# Nanobody variants against a nuclease

The target is a nuclease, or possibly one domain of it, and the binder is a 119-residue nanobody (VHH).

Target sequence: MYEYKIKEVVQTVDGDTVDVILDLGFNMFKKERIRLNGIDAPESRTLDTEEKMFGLEAKEFLGRRMAECQNLWVATEKDGKYGRMLGDIWCGAICINEEMVKRGYAWKYDGGKKTKNFDTLRALRVKS

Starting nanobody: EVQLLESGGGEVQPGGSLRLSCAASGFDLDFYSMSWYRQAPGKQREWVSHISFNGRIKYAESVKGRFTISRDNAKNTLYLQMSSLRAEDTAVYYCARRRGRFGLEFGVWGQGTLVTVKP

Predicted starting complex, target first:
Amino acid sequence: MYEYKIKEVVQTVDGDTVDVILDLGFNMFKKERIRLNGIDAPESRTLDTEEKMFGLEAKEFLGRRMAECQNLWVATEKDGKYGRMLGDIWCGAICINEEMVKRGYAWKYDGGKKTKNFDTLRALRVKS
Amino acid sequence: EVQLLESGGGEVQPGGSLRLSCAASGFDLDFYSMSWYRQAPGKQREWVSHISFNGRIKYAESVKGRFTISRDNAKNTLYLQMSSLRAEDTAVYYCARRRGRFGLEFGVWGQGTLVTVKP
């Protein structure tokens, strides 16, 4: 596992995927697509109107949360199955992956079968 | 108020077992990754075990096969089951809501519970 400062957020792809520029030290930088580890967000690019609404809201929250952060960093590992870079994105001591679930923008996901229960998300959003 | 309270420490013989508890208040343990750390006298704090908010578990090499981390979300409590204890396991044990070195300075952790394995 490696930890990097995030120099720049290039774009928020959806509620669990972001393009960033990592600071590797020595004035070396690398653009990487990071999949947020341990979560699954609703799809923002779908014909399902309900899922699309939740997906766009998750994408917007993730993008705004990262843009507001002064100390953004990522703890990474590579997904051997798909070759993607998985990461826990942190703002200081607050893990944004955890925040996405707690605030009702994503479901917990451990690599198994994806289930999409929007009532779970609604309930969490009422608490926040 | 976010608080963590460790308990279950004590003195044991080599090869013995203890179960540590970490009662969380002020937050729902189910949403956070949690870790155990330990600090022996005169040494720096070292990571022991981790359970991710999504249920993935990791152990330090020195404790693999002997320690088991778990949690009970209904009791809002994190556990560390320790077995086959050795003298080098003597330390104050802390639970923490934190992972990775960049996050250590802003973490929430408890006051600790002392585990002494008699020589």

The site on the target spans a helix carrying Glu98, Val101 and Lys102, loops around Gly38 and Lys108, and strands bearing Glu3, Trp73 and Glu77. Numbering is sequential along each chain and follows no antibody scheme.

All structures and binding changes here are computed, not measured. Each variant is built on and compared with the current lead, the best design so far, which is initially the starting nanobody.

## K58I + F106V

The K58I + F106V change seems to hurt predicted binding badly. In the current lead, CDR2 Lys58 forms a salt bridge with target Glu77, while CDR3 Phe106 has no consistent partner. Isoleucine cannot pair with a carboxylate, which may explain the loss, but the variant has no reliable modelled pose in which to check. Both mutations are dropped.

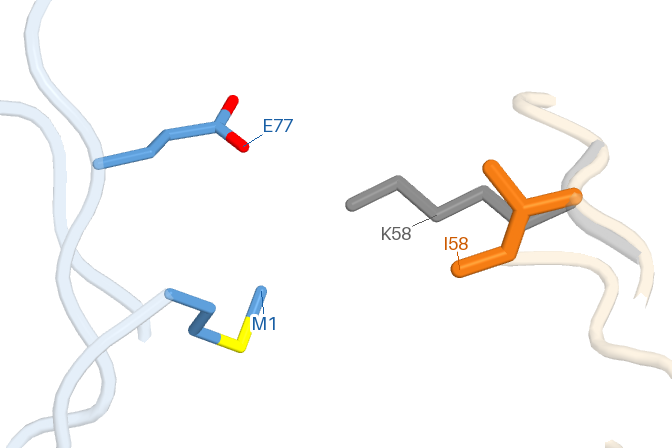
K58I laid onto the earlier design's pose, with the old side chain gray, the new one orange, and target Met1 and Glu77 blue. The close-ups each come from a single predicted structure, whose polar contacts are dashed; the discussion ignores those that don't recur across predictions.

## F31R + G103K

With F31R + G103K, predicted binding goes down sharply. CDR1 Phe31 normally rests against target Val101, Lys102 and Leu124, and CDR3 Gly103 only grazes target Trp73 and Gly92. No trustworthy complex emerges. A plausible cause is that arginine brings a charge to a largely nonpolar patch, although the new lysine may contribute.

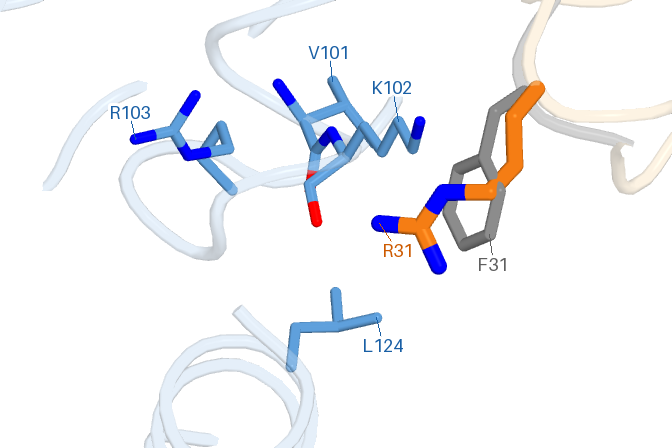
F31R laid onto the earlier pose, near target Val101, Lys102, Arg103 and Leu124.

## Y32D + F53D

The Y32D + F53D variant's predicted affinity sinks far below the current lead's. Binder Tyr32 hydrogen-bonds to target Lys102. CDR2 Phe53 nestles among target Gly38, Ile39, Asn97, Glu98 and Val101, with a backbone hydrogen bond to Lys108. The variant's placement is uncertain, but the aspartates remove aromatic surface and would put negative charge near target Glu98.

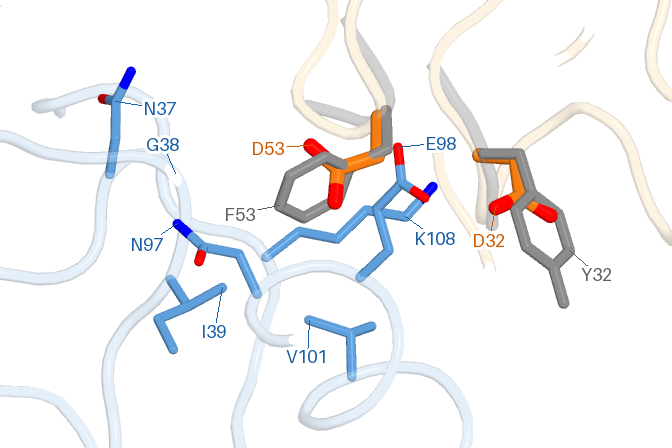
Y32D + F53D laid onto the earlier pose, with target Gly38, Ile39, Asn97, Glu98, Val101 and Lys108.

## S33Y + F102H

The S33Y + F102H change appears very damaging to modelled binding. CDR1 Ser33 holds target Glu98 through backbone and side-chain hydrogen bonds, and CDR3 Phe102 lies against target Glu3 and Trp73. Tyrosine may be too bulky for the serine's place, and histidine is more polar than phenylalanine. Without a dependable pose, neither explanation can be confirmed.

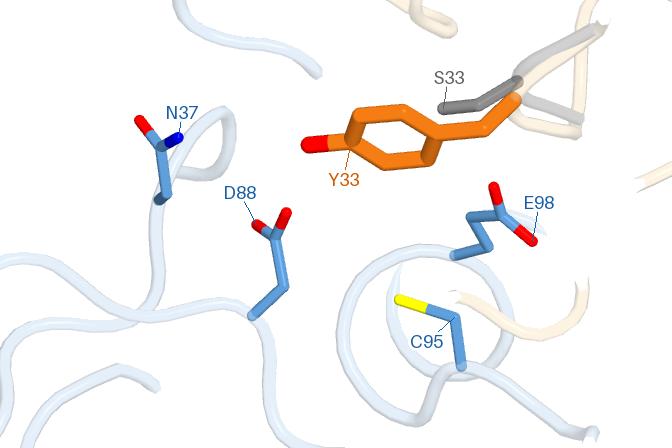
S33Y laid onto the earlier pose, beside target Asn37, Asp88, Cys95 and Glu98.

## Y32K + R56M

If you make Y32K + R56M, expected binding falls steeply. The mutations replace the tyrosine that bonds to target Lys102 and the CDR2 arginine that pairs with target Glu77. The variant settles into no clear binding mode. Lysine would plausibly face a like charge, while neutral methionine cannot keep the salt bridge.

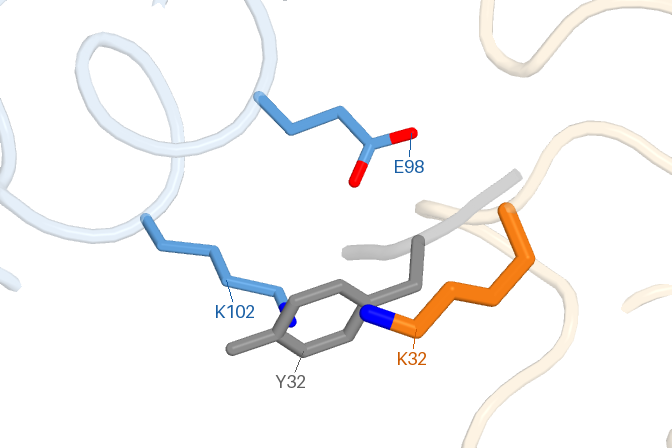
Y32K with target Glu98 and Lys102.

## Y32I + R56F

The Y32I + R56F variant's computed affinity lands far below the current lead's. Isoleucine lacks a hydroxyl to offer target Lys102, phenylalanine has no charge for target Glu77, and the pose is again unresolved. Since neutral replacements also fare poorly, repulsion alone is unlikely to explain both results at these positions. Neither variant separates binder Tyr32 from Arg56.

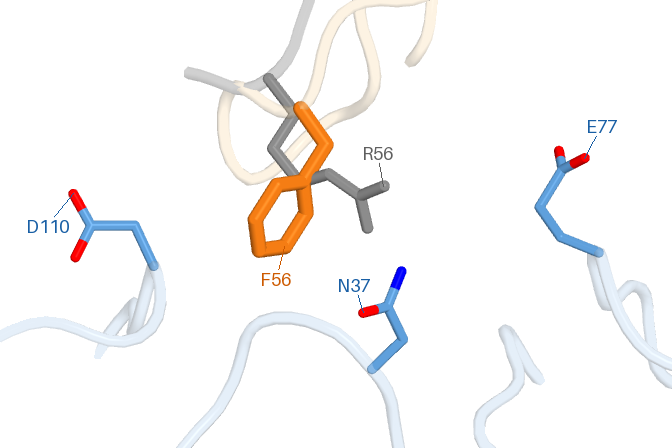
R56F with target Asn37, Glu77 and Asp110.

## R98Y + G100P

The R98Y + G100P change seems to help predicted binding greatly. Beforehand, CDR3 Arg98 makes no lasting contact and Gly100 just brushes target Glu3. Now Pro100 fits against target Glu3, Trp73, Ala75 and Trp90, while Tyr98 lightly meets target Met1 and Trp90. Elsewhere, binder Tyr32 gains contact with target Glu98, and binder Phe102 adds a backbone hydrogen bond to target Glu3.

Proline offers the tryptophans a nonpolar ring and may stiffen the loop, though the gain belongs to the pair of mutations. This variant becomes the current lead.

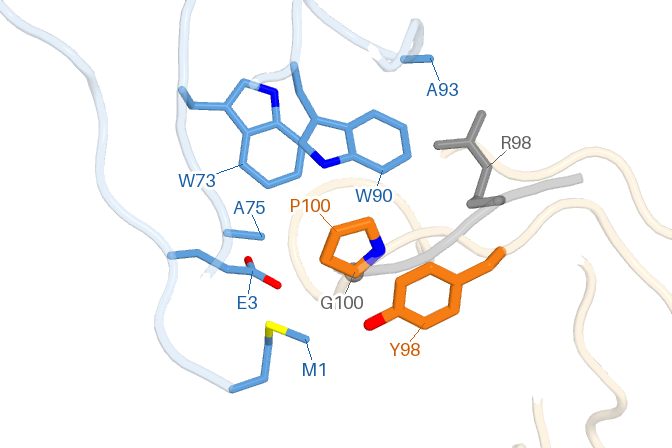
R98Y + G100P with target Met1, Glu3, Trp73, Ala75, Trp90 and Ala93.

## K58N + P100I

Adding K58N + P100I sends predicted binding far down. Neutral asparagine cannot reproduce binder Lys58's salt bridge with target Glu77. Isoleucine is nonpolar, but lacks the compact ring that Pro100 sets against target Trp73 and Trp90. Either could be responsible, and the variant cannot be placed with confidence. The lead stands.

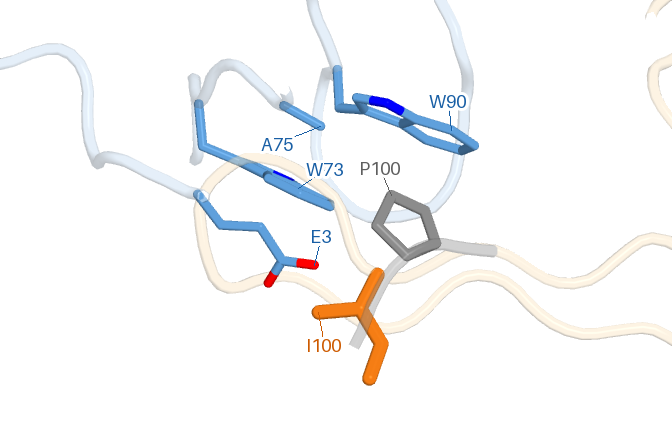
P100I laid onto the earlier pose, near target Glu3, Trp73, Ala75 and Trp90.

## F102K + G103Y

The F102K + G103Y change appears to improve modelled binding. Binder Gly103 has no stable contact in the current lead, whereas Tyr103 covers target Trp73, Gly92 and Ala93 and hydrogen-bonds to Asn71. The binder's new Lys102 stays against target Trp73 but gives up phenylalanine's packing and backbone hydrogen bond with Glu3.

Binder Tyr98 also settles onto target Trp90, while binder Tyr32, Phe53 and Pro100 lose packing against target Glu98, Lys108 and Glu3, respectively. The added aromatic contacts plausibly outweigh those losses. Both mutations join the lead.

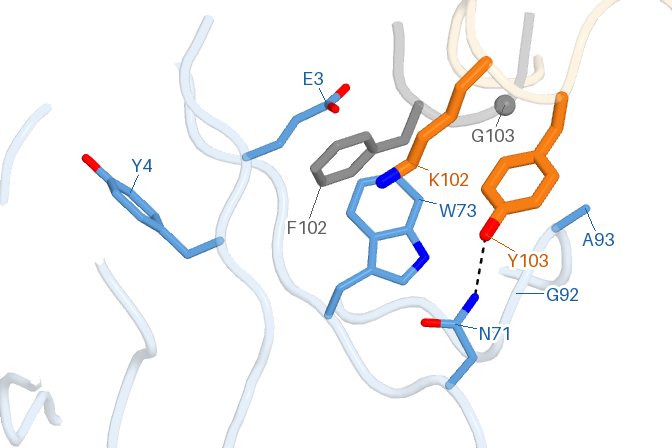
F102K + G103Y with target Glu3, Tyr4, Asn71, Trp73, Gly92 and Ala93.

## P100G + Y103A

With P100G + Y103A, expected binding drops heavily. Binder Gly100 loses proline's hold on target Trp73 and Trp90 and merely skims Glu3. Binder Ala103 keeps none of tyrosine's steady contacts. Shrinking both side chains strips away much of CDR3's interface, which probably accounts for the decline.

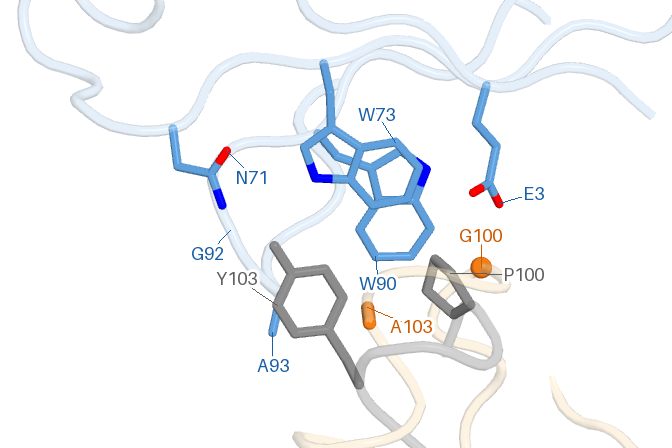
P100G + Y103A with target Glu3, Asn71, Trp73, Trp90, Gly92 and Ala93.

## P100R + Y103T

The P100R + Y103T variant's predicted affinity falls far short of the current lead's. A long, charged arginine replaces the proline beside target Trp73 and Trp90, and threonine is probably too short to span target Asn71, Trp73 and Ala93 as tyrosine does. This is inference, because the modelled complex is unreliable.

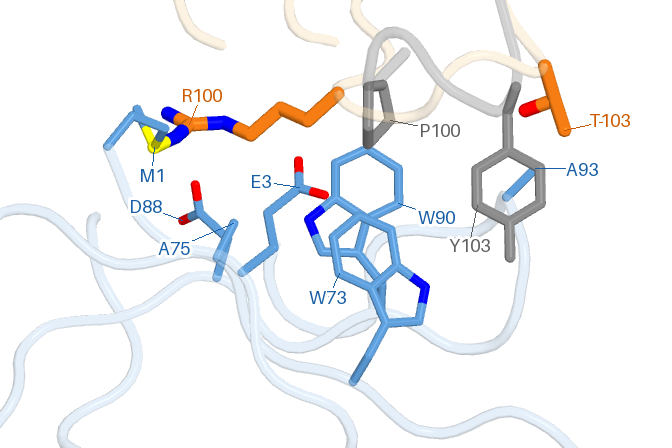
P100R + Y103T with target Met1, Glu3, Trp73, Ala75, Asp88, Trp90 and Ala93.

## K102F + Y103F

The K102F + Y103F change seems to weaken computed binding. Binder Phe103 still lies across target Trp73, Gly92 and Ala93, but without a hydroxyl it loses the hydrogen bond to Asn71. The restored binder Phe102 only grazes target Glu3, where lysine leaned on Trp73. The hydroxyl may therefore matter, though its effect is not isolated. The lead is unchanged.

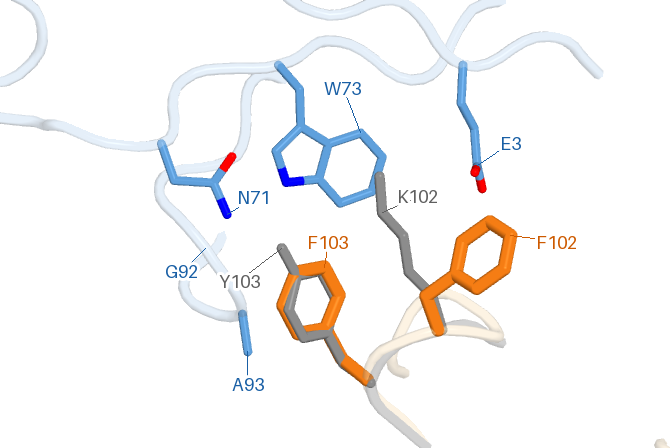
K102F + Y103F with target Glu3, Asn71, Trp73, Gly92 and Ala93.

## F31L + R99K

If you make F31L + R99K, predicted binding goes down a long way. Binder Leu31 keeps contact with target Lys102 but no longer reaches Val101 or Leu124. In CDR3, Lys99 trades arginine's faint contact with target Trp90 and Ala93 for a hydrogen bond to the Ala93 backbone, and binder Phe106 also meets that alanine. The decline despite these additions suggests that the helical patch needs more than leucine's smaller surface.

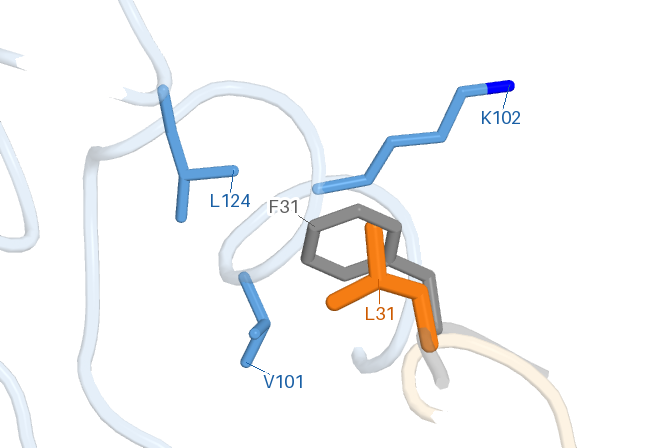
F31L with target Val101, Lys102 and Leu124.

## D30E + R99V

The D30E + R99V variant's predicted affinity rises above the current lead's. CDR1 Glu30 retains aspartate's backbone hydrogen bond to target Lys108 but loses the salt bridge. Binder Val99, like the arginine before it, has only marginal contact with target Trp90 and Ala93. These contacts do not explain the improvement. Both mutations are carried forward.

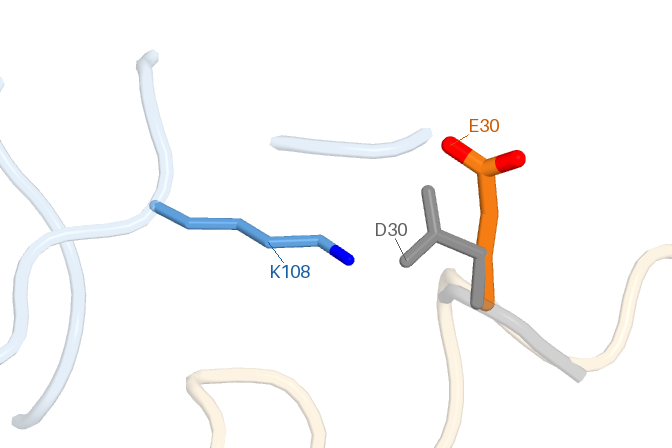
D30E with target Lys108.

## P100G + Y103F

The P100G + Y103F change appears to hurt modelled binding. Binder Gly100 only brushes target Trp73 and Trp90, and Phe103 keeps the ring contacts but loses the bond to target Asn71. Binder Val99 gains contact with target Ala93, while binder Lys102 loses a salt bridge it makes with target Glu3 in the current lead.

The penalty is milder than for P100G + Y103A, consistent with a ring being useful at binder position 103, although the two variants come from different leads. Neither mutation is kept.

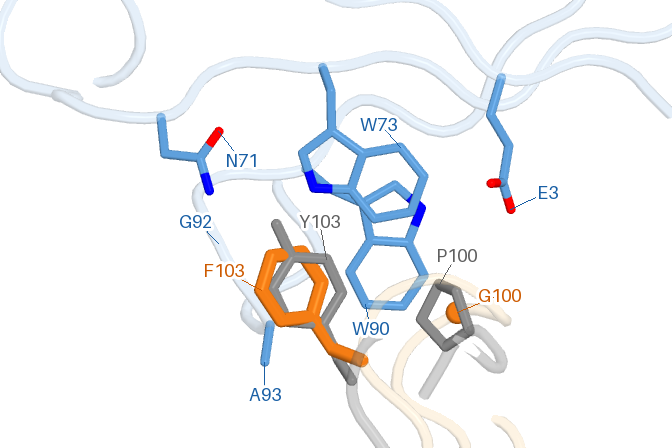
P100G + Y103F with target Glu3, Asn71, Trp73, Trp90, Gly92 and Ala93.

## D30E + R98Y + R99V + G100P + F102K + G103Y

The best design overall carries these mutations. It is predicted to bind far better than the starting nanobody, with a confidently modelled interface.

Final nanobody: EVQLLESGGGEVQPGGSLRLSCAASGFDLEFYSMSWYRQAPGKQREWVSHISFNGRIKYAESVKGRFTISRDNAKNTLYLQMSSLRAEDTAVYYCARYVPRKYLEFGVWGQGTLVTVKP

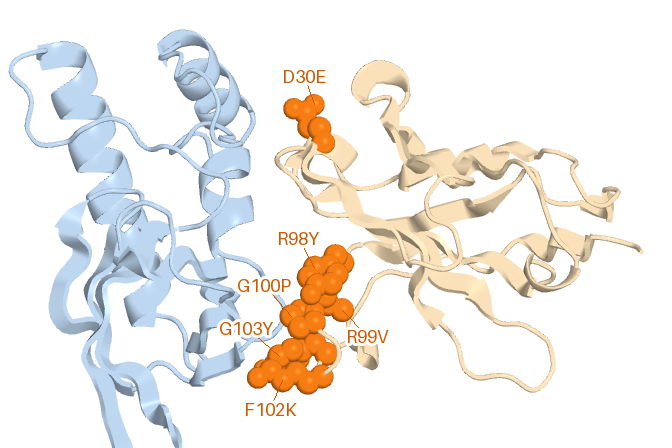
The whole final complex, with the target pale blue, the binder pale orange, and side chains that differ from the start as orange spheres.

## What the target wants from a binder

The predictions favor rings in CDR3 against target Trp73 and Trp90: a compact proline at binder position 100, flanked by tyrosines at 98 and 103, the latter also bonding to target Asn71. Binder Lys102 suits the neighboring target Glu3. Binder Glu30 and Val99 are favored together, for unclear reasons.

Around the target's helix, the favored designs keep aromatic binder residues Phe31 and Phe53, with Tyr32 and a small Ser33 hydrogen-bonding to target Lys102 and Glu98, respectively. Binder Lys58 supplies a positive partner for target Glu77, whereas the starting salt bridge from binder Arg56 is absent from the final interface.

Because all mutations come in pairs, advice on single positions is inferred. The predictions argue against shrinking or charging the binder's aromatics at 31, 32 and 53, adding bulk at 33, neutralizing Lys58, replacing Pro100, or taking the ring or hydroxyl from Tyr103.